Side-chain preferences of a nanobody against the UPF0235 protein MmiHf6_16400

The target was UPF0235 protein MmiHf6_16400 from Methanosarcinales, possibly just one domain of it: MPFEDALREKDGAVFIDLEVTPGSKVIQVPSGYNEWRKRIEIKITQAAQKGKANEQIIDEMSALFGISSSRISIENGMTSSKKTVKIEGINVSEIQKILEAKL

The starting binder was a 124-residue nanobody (VHH): EVQLLESGGGEVQPGGSLRLSCAASGFDIDEYYISWYRQAPGKQREWVSYIRSSKNPNYAESVKGRFTISRDNAKNTLYLQMSSLRAEDTAVYYCAKLGGGILINLDNTAGAVWGQGTLVTVKP

Computed backbone of the complex, before any changes:
């Protein structure tokens, strides 16, 4: 599956590369896969300022994968539309199954 | 059965304050984008605020800094604290449970469940 290139497993965690559209009128997680950038696309409604977008991303990843938000963090791209989230407590095959059903 | 019951509307002078409540039943409000909308006479219904995580509410630009959304999960109740009220805030205020799934559109609320509304009148 092409979206698997956005996923990596390291040290018991899964890392997901995202392309984030903040300040949207819709919440759509996931909204697609960008094959050129190898990033899973998401649309969110919070603005890209004061950490509001990052908090919503964590909440949406928590809901999507059924993982506590305390196990989810933004590892790269705190101020960028190109972000990487780290998720603990789930393996890459479980994440792939969930994303395959949604993409 | 999912139900939403708004209360707390009334008449107020410009610059005044009101607190709206929305009692929810049939679902847990902490599992959804639960929202306030308003509709002024002759206008389309517009989004005012939502809350999903209690730490990350969101507001329409026209009310930012004046309105505060909150919820009490134990009482399954949503609140809207309104302050510095203006004539343009006069509207029927609705509580809404936005639909689940992977697409939630703040402007196209197909599938939302609505309360009956509570009228807020800011006197001239």

The site combined a stretch of target strand and loop from Lys25 to Val29, a loop carrying Thr45 and Gln46, and a polar, largely acidic helix face including Glu55, Gln56, Asp59 and Glu60. In the starting model, the binder's CDR3 paired backbone to backbone with the first stretch, CDR2 met the loop and helix, and CDR1 bridged strand and helix.

All structures here were computed, and every statement about binding is a prediction drawn from a modeled interface, not a measurement. Numbering runs sequentially along each chain and follows no antibody scheme. Each variant was made from, and compared with, the best design so far, which I'll call the incumbent.

The Y50Q variant was predicted to bind the target far worse than the starting design. Tyr50, in the binder's CDR2, had hydrogen bonded to target Thr45 and Gln56 while resting against Thr45. Glutamine gave no reliable pose, so its contacts could not be read. It can form hydrogen bonds too, but it probably lacked the reach and rigidity that a ring gives the tyrosine hydroxyl.

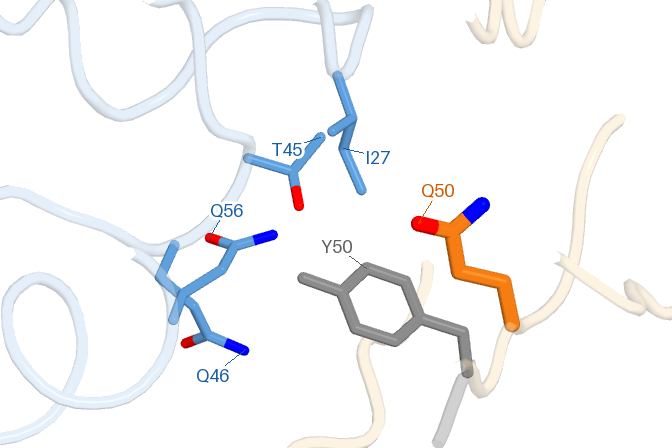
Y50Q is shown with the old side chain in gray, the new one in orange, and target Ile27, Thr45, Gln46 and Gln56 in blue. Dashes in these pictures mark polar contacts in a single prediction; only those that persist from model to model count as bonds in the text.

With N58Y installed in CDR2, the nanobody was expected to be a far inferior binder. Its Asn58 had hydrogen bonded to the backbone of target Thr45 and lain against Gln46. The tyrosine version could not be placed with confidence. A plausible reading is that a short amide fitted close to the target's main chain, where a large ring could not make the same bond.

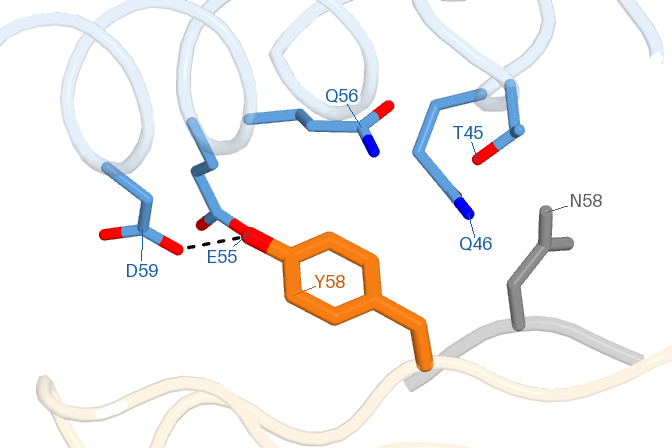
N58Y is shown with target Thr45, Gln46, Glu55, Gln56 and Asp59.

The N58S variant's affinity was estimated to be lower than the incumbent's. The drop was milder than with tyrosine, although the pose was again uncertain. Bulk alone therefore seems an incomplete explanation at this position: serine is small and polar, yet may have been too short to reach the backbone of target Thr45.

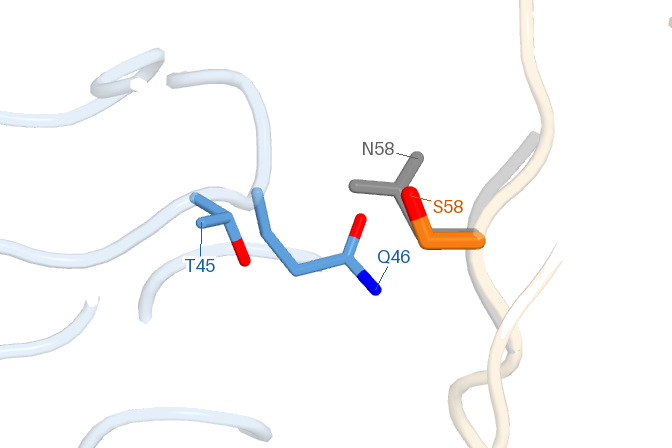
N58S is shown beside target Thr45 and Gln46.

When Y33V was modeled, the complex was strongly destabilized. Tyr33 in CDR1 had leaned on target Ile27 and Glu60 and hydrogen bonded to Gln56 and Glu60, linking the strand and helix parts of the site. No trustworthy pose emerged for valine, which has neither the hydroxyl nor, presumably, the length for that job. The starting design remained the incumbent.

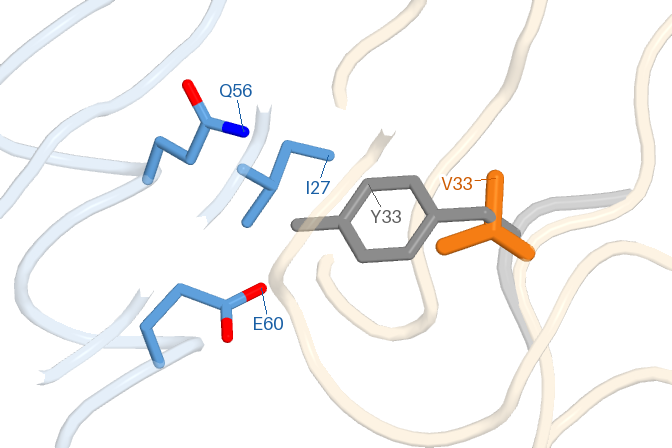
Y33V is laid onto the earlier design's pose, with target Ile27, Gln56 and Glu60.

Carrying P57I in CDR2, the binder was predicted to bind better than the incumbent. Both proline and isoleucine made a backbone hydrogen bond to target Gln46, so the differences lay in the neighbors. Binder Tyr50 gained a hydrogen bond to target Gln46, binder Ser53 gained one to target Asp59, and binder Lys55 settled against target Glu55. In exchange, Tyr50 stopped packing against target Thr45, and binder Asn56 lost its packing and backbone hydrogen bond with target Gln46. Removing proline's ring constraint may have let the loop sit more favorably along the helix. P57I was carried forward.

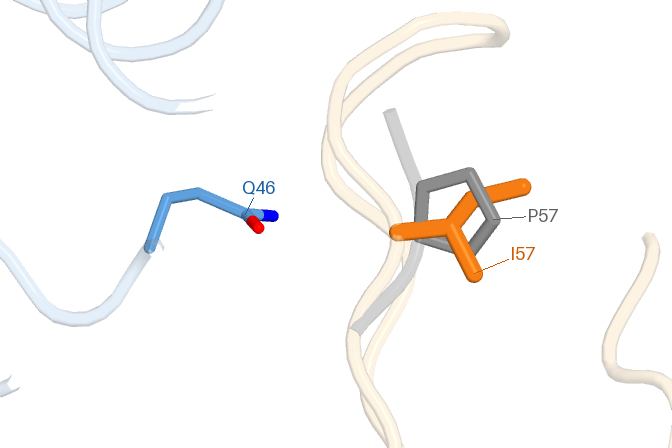
P57I is shown next to target Gln46.

The K55T variant was computed to bind worse than this new incumbent. Threonine still touched target Glu55, as lysine had, and binder Tyr50 regained its packing against target Thr45. However, hydrogen bonds from binder Tyr50 to target Gln56 and from binder Asn56 to target Asp59 disappeared. A beta-branched residue may have shifted CDR2, and giving up a positive charge beside an acidic helix probably did not help.

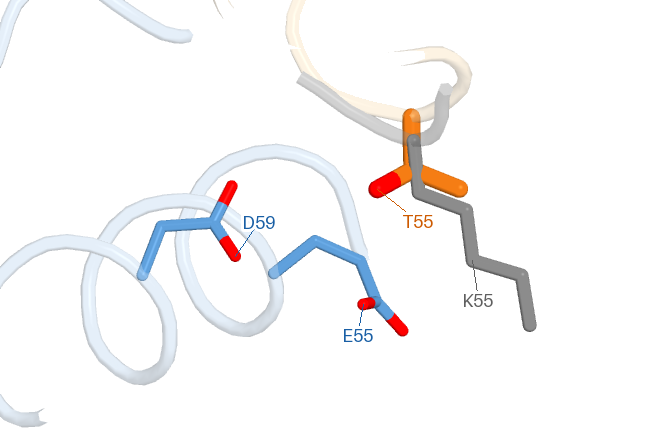
K55T is shown with target Glu55 and Asp59.

With I104L installed in CDR3, the nanobody was predicted to be a much poorer binder. Both isoleucine and leucine paired with the backbone of target Ile27 and packed against that residue, so the contacts do not explain the loss. One possibility is that isoleucine's beta branch better supported the extended conformation needed for strand pairing.

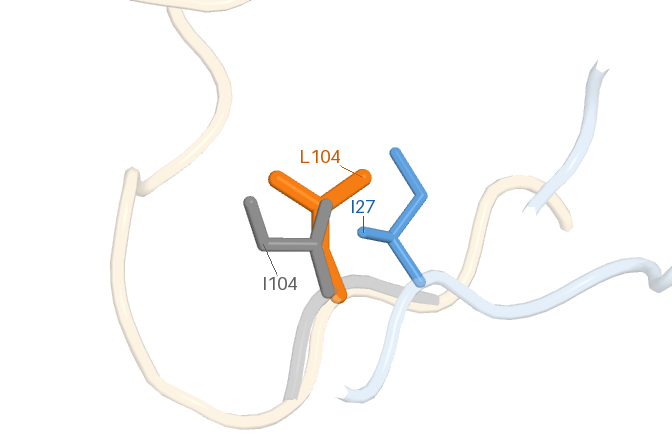
I104L is shown against target Ile27.

The Y50H variant's affinity was estimated to be far below the incumbent's. By now binder Tyr50 was hydrogen bonding to target Thr45, Gln46 and Gln56, whereas histidine yielded no dependable pose. Being aromatic and polar was apparently not enough, perhaps because the smaller ring holds its polar atoms short of where the tyrosine hydroxyl sat.

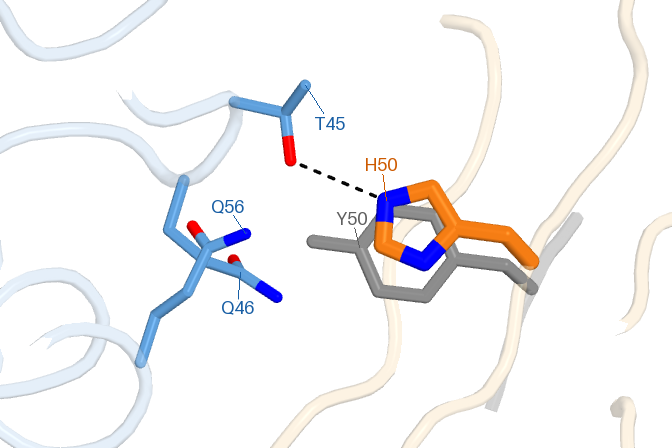
Y50H is shown with target Thr45, Gln46 and Gln56.

When Y50A was modeled, the complex was greatly destabilized. Alanine has no side-chain group that could replace tyrosine's hydrogen bonds to target Thr45, Gln46 and Gln56, and the binder's placement was uncertain. Together with glutamine and histidine, this suggested that the position needed both the length of the ring and the hydroxyl at its tip.

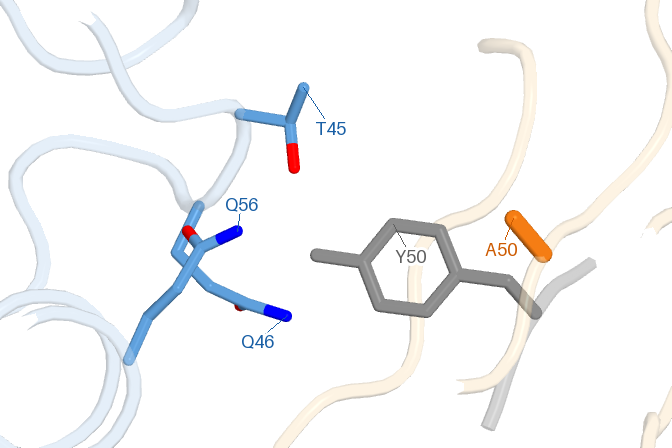
Y50A is shown with target Thr45, Gln46 and Gln56.

Carrying S53Y in CDR2, the binder was expected to bind far worse than the incumbent. Serine's hydrogen bond to target Asp59 gave way to simple packing by the tyrosine, and binder Asn56 lost its own hydrogen bond to Asp59. A new salt bridge between binder Arg52 and target Glu60 did not make up the difference. Covering a carboxylate while removing its polar partners is generally costly, and that may be what happened here.

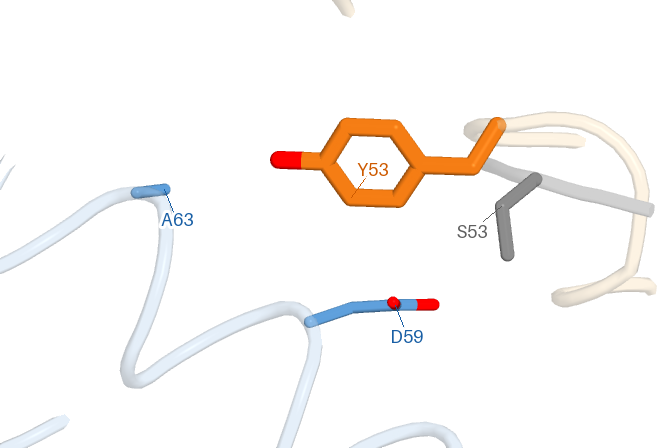
S53Y is shown near target Asp59 and Ala63.

The I104V variant was predicted to bind worse than the incumbent. Like isoleucine, valine kept the backbone pairing and packing with target Ile27. The penalty was smaller than leucine's on the same background, which would fit valine preserving the beta branch while offering less hydrophobic surface, though the contacts alone cannot establish that.

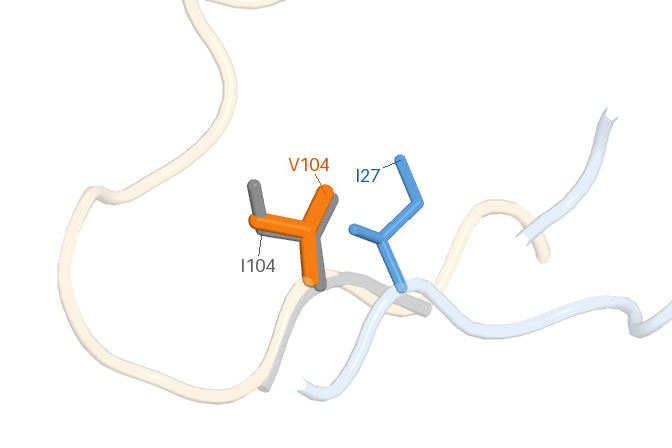
I104V is shown against target Ile27.

With D107I installed in CDR3, the nanobody was computed to be an inferior binder. Its Asp107 had only grazed target Lys25 in the incumbent, and isoleucine packed against that lysine more fully. More contact was thus no guarantee of a better result. The likely cost was the loss of a negative charge near a positive one.

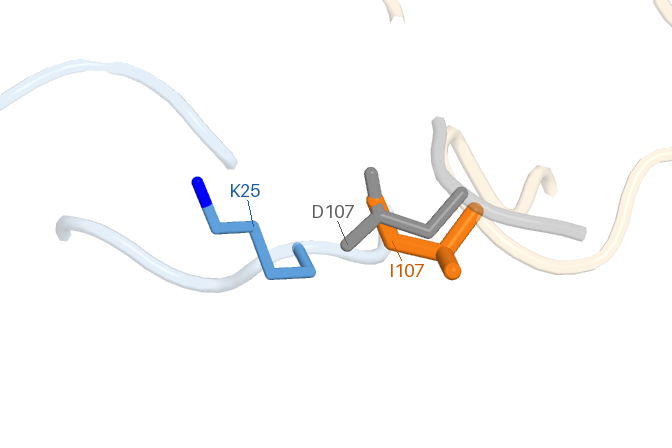
D107I is shown beside target Lys25.

The N105W variant's affinity was estimated to be much lower than the incumbent's. Asparagine and tryptophan at this CDR3 position both lay against target Val26, and the contacts offer no clear cause. The large indole picked up no new partner and may have been awkward to fit within the paired segment.

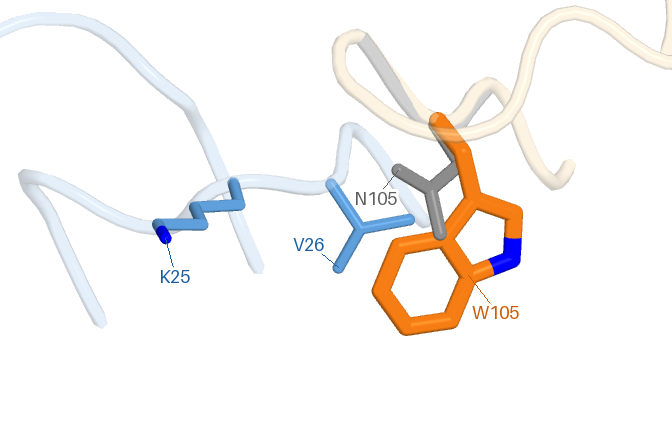
N105W is shown with target Lys25 and Val26.

When I102G was modeled, the complex was stabilized. Ile102 in the binder's CDR3 had paired with the backbone of target Val29 and packed against target Pro30 and Lys102. Glycine kept the backbone bond and shed that packing, while binder Leu103 lost its contact with target Val26. Lost contacts do not themselves explain a gain, but glycine's conformational freedom may have relieved strain in the loop. I102G joined P57I in the incumbent.

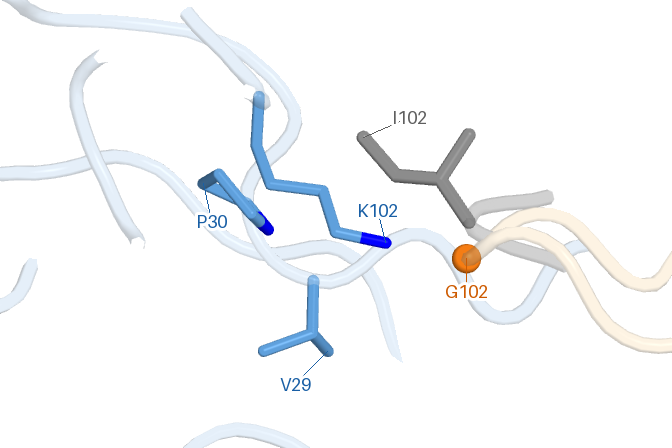
I102G is shown with target Val29, Pro30 and Lys102.

Carrying K55T on this updated background, the binder was predicted to bind worse than the incumbent. Contact with target Glu55 survived, but once more binder Tyr50 lost its hydrogen bond to target Gln56, and binder Asn56 its bond to target Asp59. The repeat supported the idea that threonine disturbed the surrounding CDR2 network.

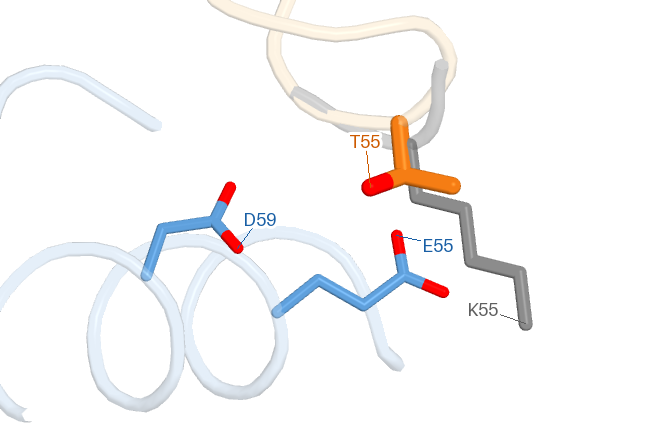
K55T is shown beside target Glu55 and Asp59.

The I104L variant, rebuilt with Gly102 present, was computed to bind worse than the incumbent. Pairing and packing with target Ile27 persisted, while binder Asp107 no longer rested against target Lys25. The penalty was less severe than before but pointed the same way, suggesting that side-chain shape mattered here even between isomers.

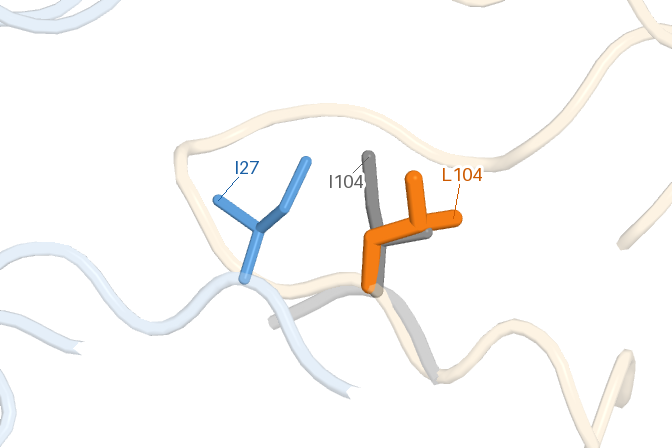
I104L is shown next to target Ile27.

With L103N installed in CDR3, the nanobody was expected to be a superior binder. Leucine had lain against target Gln28, whereas asparagine only brushed target Ile27, and the packing of binder Asp107 against target Lys25 was lost. These changes do not account for the improvement. Possibly a smaller polar residue was more comfortable than leucine beside a polar glutamine. L103N was kept alongside P57I and I102G.

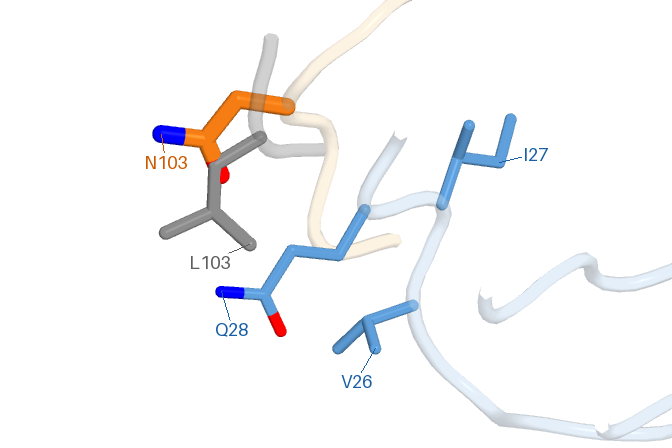
L103N is shown with target Val26, Ile27 and Gln28.

The G101R variant's affinity was estimated to be far lower than the incumbent's. Gly101 in CDR3 had made glancing contact with target Glu60, and arginine merely skimmed target Ala63 and Lys102, forming no salt bridge with the acidic helix. Binder Asn103 gained backbone pairing with target Ile27, but binder Gly102 lost a backbone hydrogen bond to target Glu60, and binder Arg52 and Asn56 stopped packing against target Asp59. Making room for arginine may have pushed the loops off the helix.

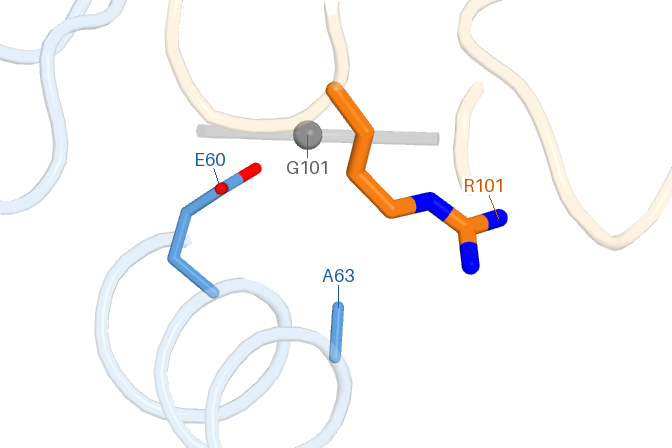
G101R is shown near target Glu60 and Ala63.

When N56H was modeled, the complex was sharply destabilized. Asn56 in CDR2 had hydrogen bonded to target Gln46 and Asp59 while touching Gln56 and Asp59. Histidine packed against all of these and kept the bond to Asp59, but not the one to Gln46. Binder Tyr50 also lost its bond to target Gln46, and binder Arg52 and Lys55 lost their packing against target Asp59 and Glu55, respectively. The ring was probably too bulky for this closely fitted polar network.

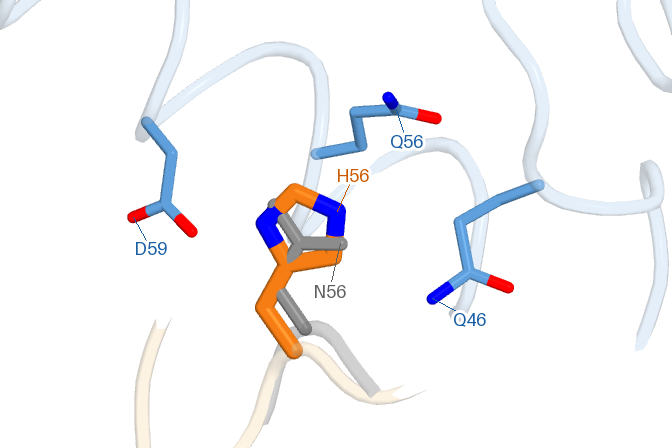
N56H is shown with target Gln46, Gln56 and Asp59.

The best design overall carried P57I, I102G and L103N, and was predicted to bind far better than the start, with a confidently modeled interface: EVQLLESGGGEVQPGGSLRLSCAASGFDIDEYYISWYRQAPGKQREWVSYIRSSKNINYAESVKGRFTISRDNAKNTLYLQMSSLRAEDTAVYYCAKLGGGGNINLDNTAGAVWGQGTLVTVKP

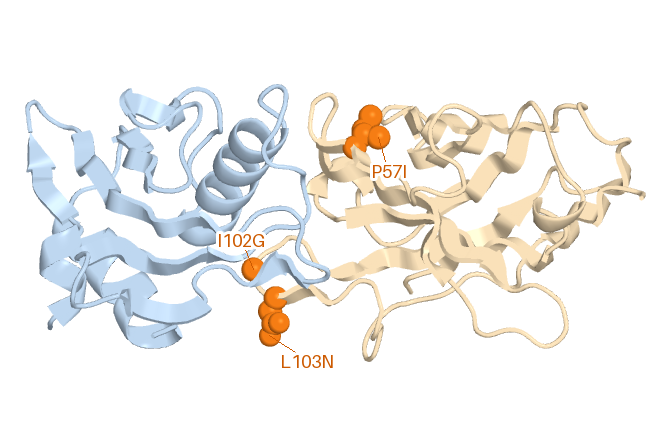
The whole final complex is shown with the target in pale blue, the binder in pale orange, and the side chains that differ from the start as orange spheres.

Taken together, the predictions favored a binder that met the target's loop and helix with precisely sized polar side chains. That meant tyrosine at binder position 33, spanning target Ile27, Gln56 and Glu60, and tyrosine at 50, bonding to target Thr45, Gln46 and Gln56. It also meant compact hydrogen bonders, namely binder Ser53, Asn56 and Asn58, facing target Asp59, Gln46 and the Thr45 backbone. Lysine was preferred to threonine at binder position 55, beside target Glu55, and isoleucine to proline at 57.

Along the strand, the models favored backbone pairing of binder Gly102, Ile104 and Leu106 with target Val29, Ile27 and Lys25, respectively. Isoleucine suited position 104 better than leucine or valine. Around it, the preferred binder residues were glycine at 101 and 102, asparagine at 103 and 105, and aspartate at 107, which formed a salt bridge with target Lys25 in the final model. The predictions argued against shortening the tyrosines or Asn58, trading that aspartate for a hydrophobe, and putting bulky side chains at binder positions 53, 56, 58, 101 or 105.